Student: The target is a GNAT family acetyltransferase from Methanobrevibacter: METILTNEKDERFIELSNELNNEYYSNIGEDSLKYLDYNTLEDPHVVLLVLNWGNPIACASYRIFDEQSVEIRRVYVKKRYRNKKIAYKLVKALEKLAMENNFKYSIIETGSENMAAINLYKKLGYEKIDNFGFFKDDDACICMRKEFKTLIF

The starting nanobody, numbered sequentially along its chain, is: QVQLQESGGGLVQPGGSLRLSCAASGDFNSNSTVGWYRQAPGHQRELVAVKGRFGPPTYTESVKGRFTISRDNARKMVYLQMNSLKPEDTAVYYCNALVATFKGLDVEYYNYWGQGTQVTVSS

A model of the two together, with the target as the first chain:
Amino acid sequence: METILTNEKDERFIELSNELNNEYYSNIGEDSLKYLDYNTLEDPHVVLLVLNWGNPIACASYRIFDEQSVEIRRVYVKKRYRNKKIAYKLVKALEKLAMENNFKYSIIETGSENMAAINLYKKLGYEKIDNFGFFKDDDACICMRKEFKTLIF
Amino acid sequence: QVQLQESGGGLVQPGGSLRLSCAASGDFNSNSTVGWYRQAPGHQRELVAVKGRFGPPTYTESVKGRFTISRDNARKMVYLQMNSLKPEDTAVYYCNALVATFKGLDVEYYNYWGQGTQVTVSS
């Protein structure tokens, strides 16, 4: 497996992001449309792609949420490659990249029914917070946040 | 691997200006943190300026307002514009890049250094 550090304009990432959208639609149907593409890829993203024999199999990204925070987005692993800790390791790597760029917090949002995502982020040390922005007052979504720990010497 | 090569050093009078350039090659990317350090004889190497991909650059106190770091990611270039030079700015200036490298799914950071370029500000 090879990991590539790229950006939001990489067509392999866009293709995986579209697969994620299609899976979302397959799981919850038209209810997914109200969340529509507020996952726009127009703003700068730090993107990780995983290639297996040159084929894109997983991605994860972050964008700037605010002066101190990044938002992790578009975490996707193709079905046949799941349960191999790929998503966990990609998010860990994004956190390291964000810490190197002096961000202090990482934020995510996911569907309240998405137990796999919720459990993943709990294992990564994320805690539930009040919904924000677009997701304010949306009971179908859960928002979570992690504070990056300062290294103790 | 990343290779860094500085240019633009030289002899200048107090109050003058110089622009240092650093050409990067190899696995350099836009997510690297870049910087300039300097070392005067008898002193430890000290930070001058650093710039990540996002956010404002950071400068050591003695150069604030006089020096400006910039980068051109498309050309893989890093610059230091030095204005209002003083004799105490005399040093060898080093380009630095802190580069993320992946081994499988794990990320590690490596520092790369140029060979340095001499800046001499005559009194």
């Amino acid at each position: 497996m090879e990991t590539i550090l790229t950006n939001e304009k990489d067509e392999r990432f866009i293709e995986l992001s579209n697969e994620l959208n299609n899976e979302y639609y397959s799981n919850i149907g038209e209810d997914s449309l109200k969340y529509l593409d507020y996952n726009t890829l127009e703003d700068p993203h730090v993107v990780l792609l995983v290639l297996n024999w040159g084929n894109p199999i997983a991605c994860a990204s972050y964008r700037i949420f605010d002066e101190q925070s990044v938002e992790i987005r578009r975490v996707y692993v193709k079905k046949r490659y799941r349960n191999k800790k790929i998503a966990y390791k990609l998010v860990k790597a994004l956190e390291k990249l964000a810490m190197e760029n002096n961000f202090k917090y990482s934020i995510i949002e996911t569907g309240s029914e998405n137990m796999a995502a919720i459990n993943l982020y709990k294992k990564l040390g994320y805690e539930k917070i009040d919904n924000f922005g677009f997701f304010k007052d949306d009971d179908a979504c859960i928002c979570m946040r992690k504070e990056f720990k300062t290294l103790i010497f | 691997q990343v290779q860094l090569q500085e240019s633009g050093g030289g002899l200048v009078q107090p109050g003058g200006s110089l622009r240092l350039s650093c050409a990067a090659s190899g696995d350099f990317n836009s997510n690297s943190t870049v910087g300039w350090y300097r070392q005067a004889p008898g002193h430890q190497r000290e930070l001058v300026a650093v710039k990540g991909r996002f956010g404002p650059p950071t400068y050591t106190e003695s150069v604030k307002g006089r020096f400006t770091i910039s980068r051109d990611n498309a050309r893989k270039m890093v610059y230091l514009q030095m204005n209002s030079l003083k004799p105490e700015d005399t040093a060898v200036y080093y380009c630095n890049a802190l580069v993320a490298t992946f081994k499988g799914l794990d990320v590690e950071y490596y520092n790369y250094w140029g060979q340095g370029t001499q800046v001499t500000v005559s009194s």

Tutor: Every structure and every verdict on binding here is computed rather than measured.

Student: The first step is L105I+Y109L, in the binder's CDR3. What happens?

Tutor: Predicted affinity falls. Isoleucine at 105 keeps the target's I86 and K89 but trades strand residue V50 for helix residue L90, while leucine at 109 still meets target E100. Among other shifts, binder F54 loses target F103 and binder F102 loses target A93. Neither swap can be blamed alone, and the start remains the current lead.

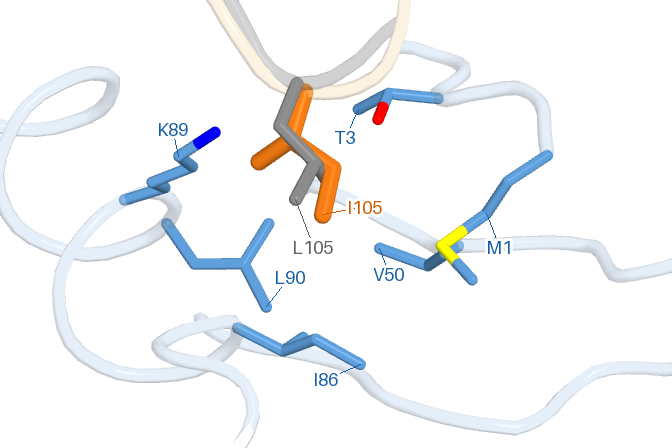
L105I near target V50, I86, K89 and L90, with the old side chain gray, the new one orange and target residues blue. In every panel, a dashed line is a polar contact in that particular model; a bond that most other predictions lack is treated as absent in the text.

Student: What about N29F in CDR1?

Tutor: It comes out behind in the prediction and is dropped. The asparagine only grazes target L5, and phenylalanine finds no lasting partner. Binder T33 and T58 gain hydrogen bonds to the target, so the contacts don't readily explain the decline.

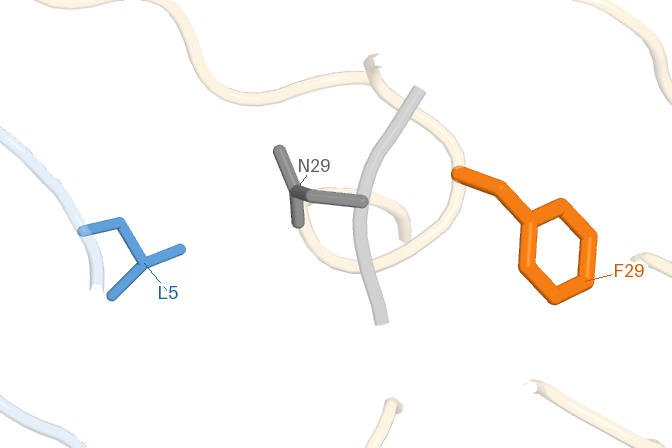
N29F beside target L5.

Student: And N31H+V107L?

Tutor: The modelled interaction gets stronger, making this the current lead. In CDR1, histidine keeps target L5 and also reaches V46. In CDR3, leucine keeps A93 and K96 on the target helix and adds L97. Both side chains are a little larger and plausibly cover more nonpolar surface, though their contributions can't be separated.

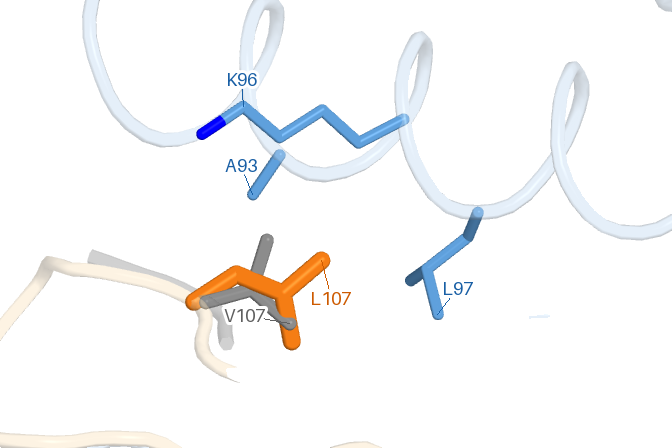
V107L with target A93, K96 and L97.

Student: How does F102A+L105N in CDR3 fare?

Tutor: It is far less likely to bind, by the model, and the lead stands. Binder F102 lies against target T3, L48 and A93, and binder L105 against V50, I86 and K89. The variant can't be placed reliably on the target. Removing a ring and making a leucine polar probably strips away much of the loop's hydrophobic grip.

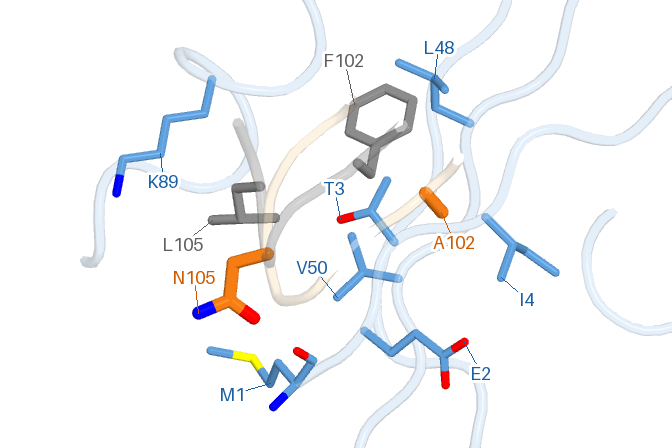
F102A+L105N near target T3, L48, V50 and K89.

Student: What does G104R+L107Y do in the same loop?

Tutor: Predicted affinity falls steeply, so neither swap stays. In the lead, binder G104 makes a backbone hydrogen bond to target T3, and binder L107 rests on the helix at A93, K96 and L97. Two bulkier side chains may crowd this close approach, but there is no trustworthy arrangement of the variant to confirm that.

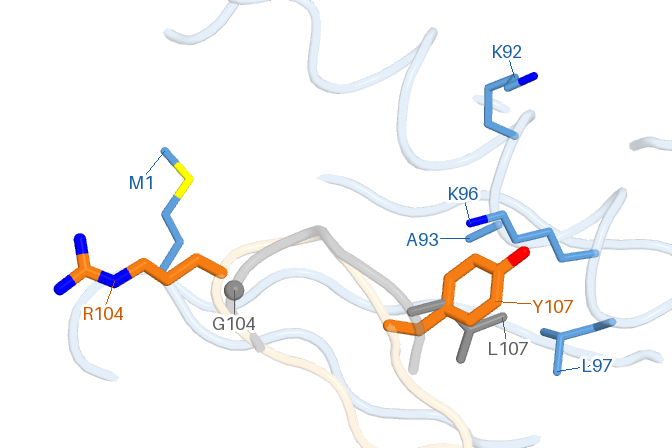
G104R+L107Y laid onto the earlier design's pose, with target M1, A93, K96 and L97.

Student: Suppose the step is F102I+L105M.

Tutor: The predicted effect is strongly negative, and the lead is unchanged. The model no longer settles on a binding geometry, leaving the old contacts around target L48 and V50 in doubt. Both replacements are hydrophobic, which suggests that shape matters too: the flat ring at 102, the branched leucine at 105, or both.

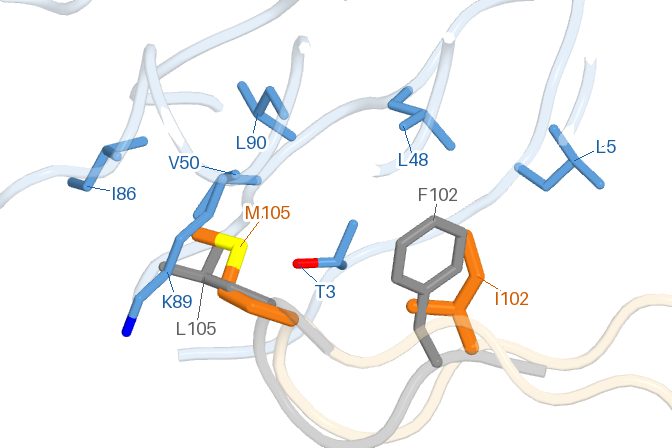
F102I+L105M among target T3, L48, V50, I86 and K89.

Student: How about H31F+F54N, across CDR1 and CDR2?

Tutor: The modelled interaction gets weaker, and both swaps are discarded. Phenylalanine at 31 loses the histidine's hold on target L5 and V46. Binder F54 sits against target V46, I64, N101 and F103, whereas asparagine has only I64 and a backbone hydrogen bond to N101. Lost nonpolar contact at either site could account for it.

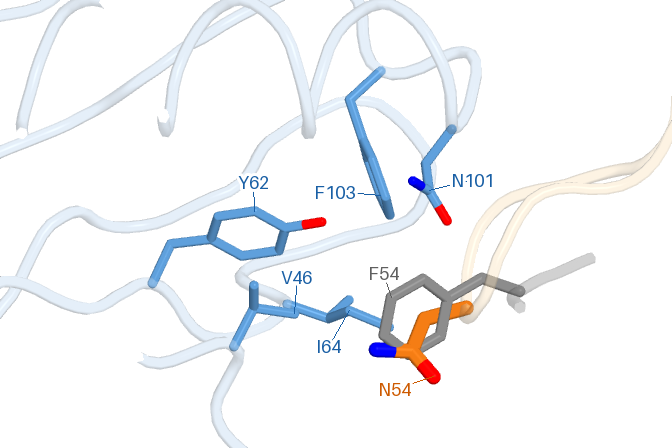
F54N with target V46, Y62, I64, N101 and F103.

Student: What comes of L98I+L105N in CDR3?

Tutor: It comes out far behind in the prediction, so the lead holds. Binder L98 only brushes target E100, while binder L105 nestles among V50, I86 and K89. The variant has no dependable placement. Both designs carrying L105N fare this way, which casts suspicion on a polar residue there without isolating it.

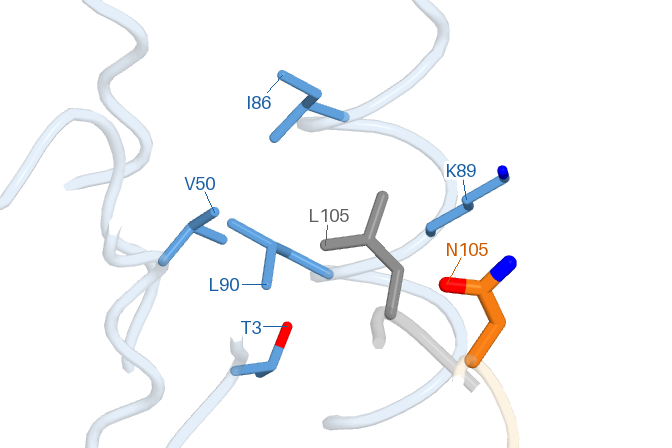
L105N near target V50, I86, K89 and L90.

Student: And R53K+L98R?

Tutor: Predicted affinity rises, and the pair joins N31H+V107L in the current lead. In CDR2, lysine preserves the backbone hydrogen bond to target N101. At binder position 98, arginine turns a glancing contact with target E100 into a salt bridge. Binder L107 also gains a backbone hydrogen bond to target K96. The new charge pair is the likeliest explanation, though the swaps arrive together.

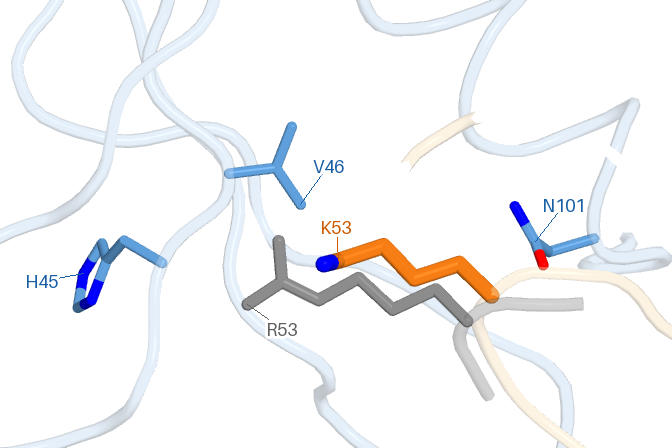
R53K beside target H45, V46 and N101.

Student: Where does F102L+Y109D in CDR3 land?

Tutor: Far behind the lead in the prediction, so it is set aside. Binder F102 touches target T3, L5, L48 and A93, and binder Y109 leans on E100; the variant's position is too uncertain to read contacts from. Leucine may underfill the ring's space, and aspartate may be repelled by target E100.

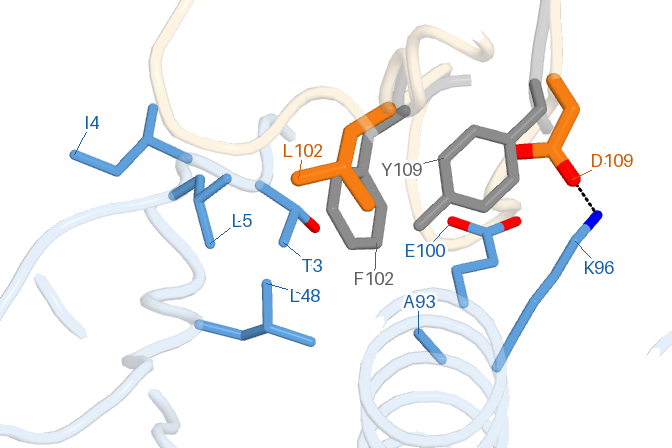
F102L+Y109D with target T3, L5, L48, A93 and E100.

Student: What about F102N+G104K?

Tutor: By the model, that design is much less likely to bind, and it isn't kept. No convincing complex emerges. Asparagine puts a polar group where the ring meets target L48 and A93, and lysine adds a long chain where the binder's glycine hydrogen-bonds to target T3. Either could unseat the loop.

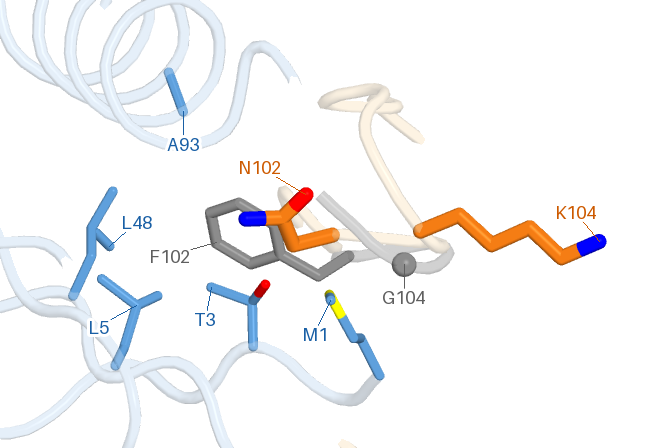
F102N+G104K laid onto the earlier design's pose, with target T3, L5, L48 and A93.

Student: What does L107Y do by itself?

Tutor: The modelled interaction gets much weaker, so leucine stays. Tyrosine still touches target K96 and L97 but loses A93 and the backbone hydrogen bond to K96. Binder F102 also slips off target L5, and gains elsewhere, such as binder F54 reaching target P44, don't compensate. The ring seems too bulky to sit against the helix as leucine does.

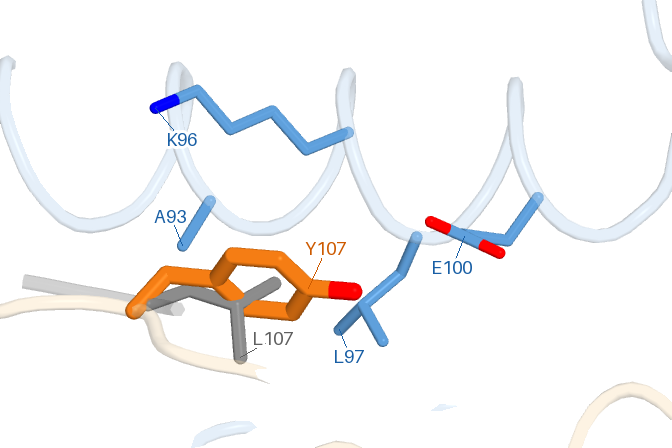
L107Y against target A93, K96, L97 and E100.

Student: And G104T+L105K?

Tutor: Predicted affinity falls sharply, and the lead stays put. The binder shifts, with position 104 losing target T3 and position 105 losing V50, I86 and K89. The salt bridge from binder D106 to target K89 goes too, as does binder F54's hydrogen bond to target N101. Lysine likely suits a greasy patch beside another lysine poorly, and threonine may restrict the backbone.

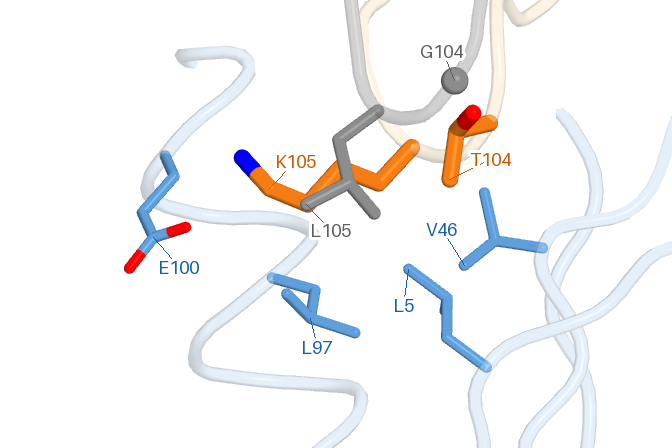
G104T+L105K, with the old binder laid onto the new pose and target L5, V46, L97 and E100 drawn.

Student: How does T33E in CDR1 turn out?

Tutor: Its predicted effect is large and negative, so threonine is retained. The threonine hydrogen-bonds to target E100, whereas glutamate brings a negative charge next to that acid. Repulsion replacing a hydrogen bond is the natural reading. Binder F102 also loses touch with target L5.

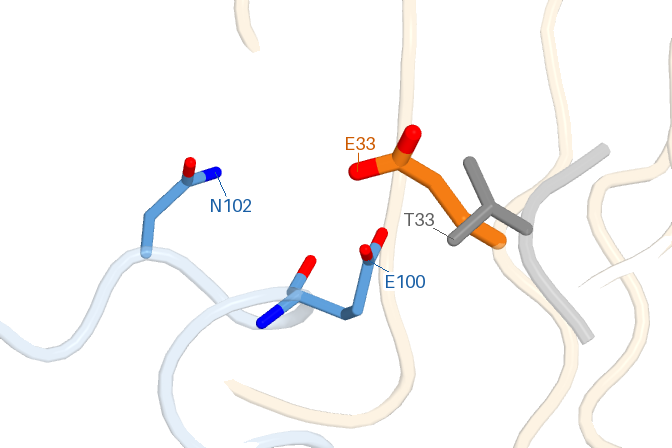
T33E near target E100 and N102.

Student: What happens with G52R in CDR2?

Tutor: It comes out ahead in the prediction and becomes the current lead. Glycine hardly reaches target N101. Arginine lies along target N101 and N102 and hydrogen-bonds to the backbone of E100. This lone swap earns the credit, probably because a long hydrogen-bond donor can span the gap to the end of the helix.

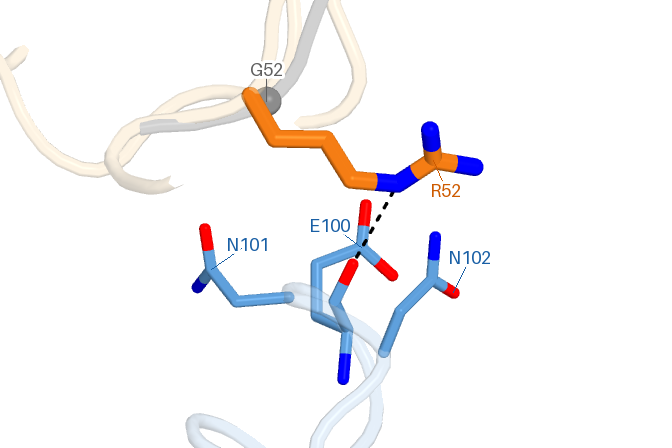
G52R with target E100, N101 and N102.

Student: Which design is best overall?

Tutor: The one carrying N31H+G52R+R53K+L98R+V107L, which is far ahead of the start in the prediction: QVQLQESGGGLVQPGGSLRLSCAASGDFNSHSTVGWYRQAPGHQRELVAVKRKFGPPTYTESVKGRFTISRDNARKMVYLQMNSLKPEDTAVYYCNARVATFKGLDLEYYNYWGQGTQVTVSS

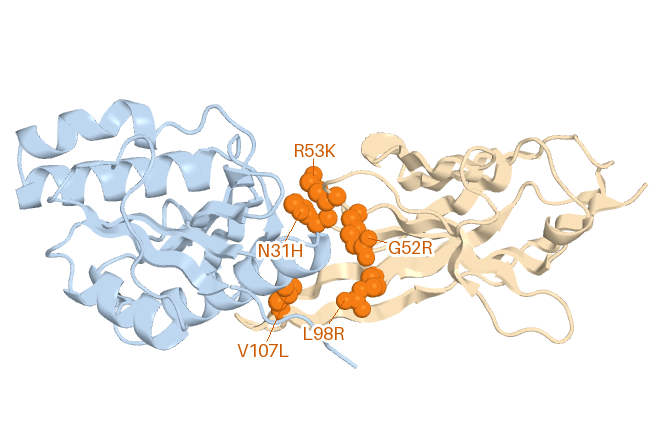
The final complex, target pale blue and binder pale orange, with side chains that differ from the start as orange spheres.

Student: So what does this target want from a binder?

Tutor: The predictions favor closely fitted hydrophobic residues in CDR3: phenylalanine at 102 against target L48 and A93, leucine at 105 against V50 and I86, and leucine at 107 against A93 and L97. Alongside them, binder G104 hydrogen-bonds to target T3 and binder D106 pairs with target K89. Binder H31 and F54 cover the surface around target V46. Among these positions, only 107 is varied alone, so the other preferences are less certain.

Around target E100 and N101, the predictions favor hydrogen-bond donors and positive charge: the binder's T33, R52 and R98, supported by the backbone bond at K53 and the ring of Y109. They disfavor an acid near target E100, tyrosine at binder 107 and phenylalanine at binder 29. On the evidence of paired swaps, they also argue against replacing the binder's F102, G104 or L105, even with something chemically similar.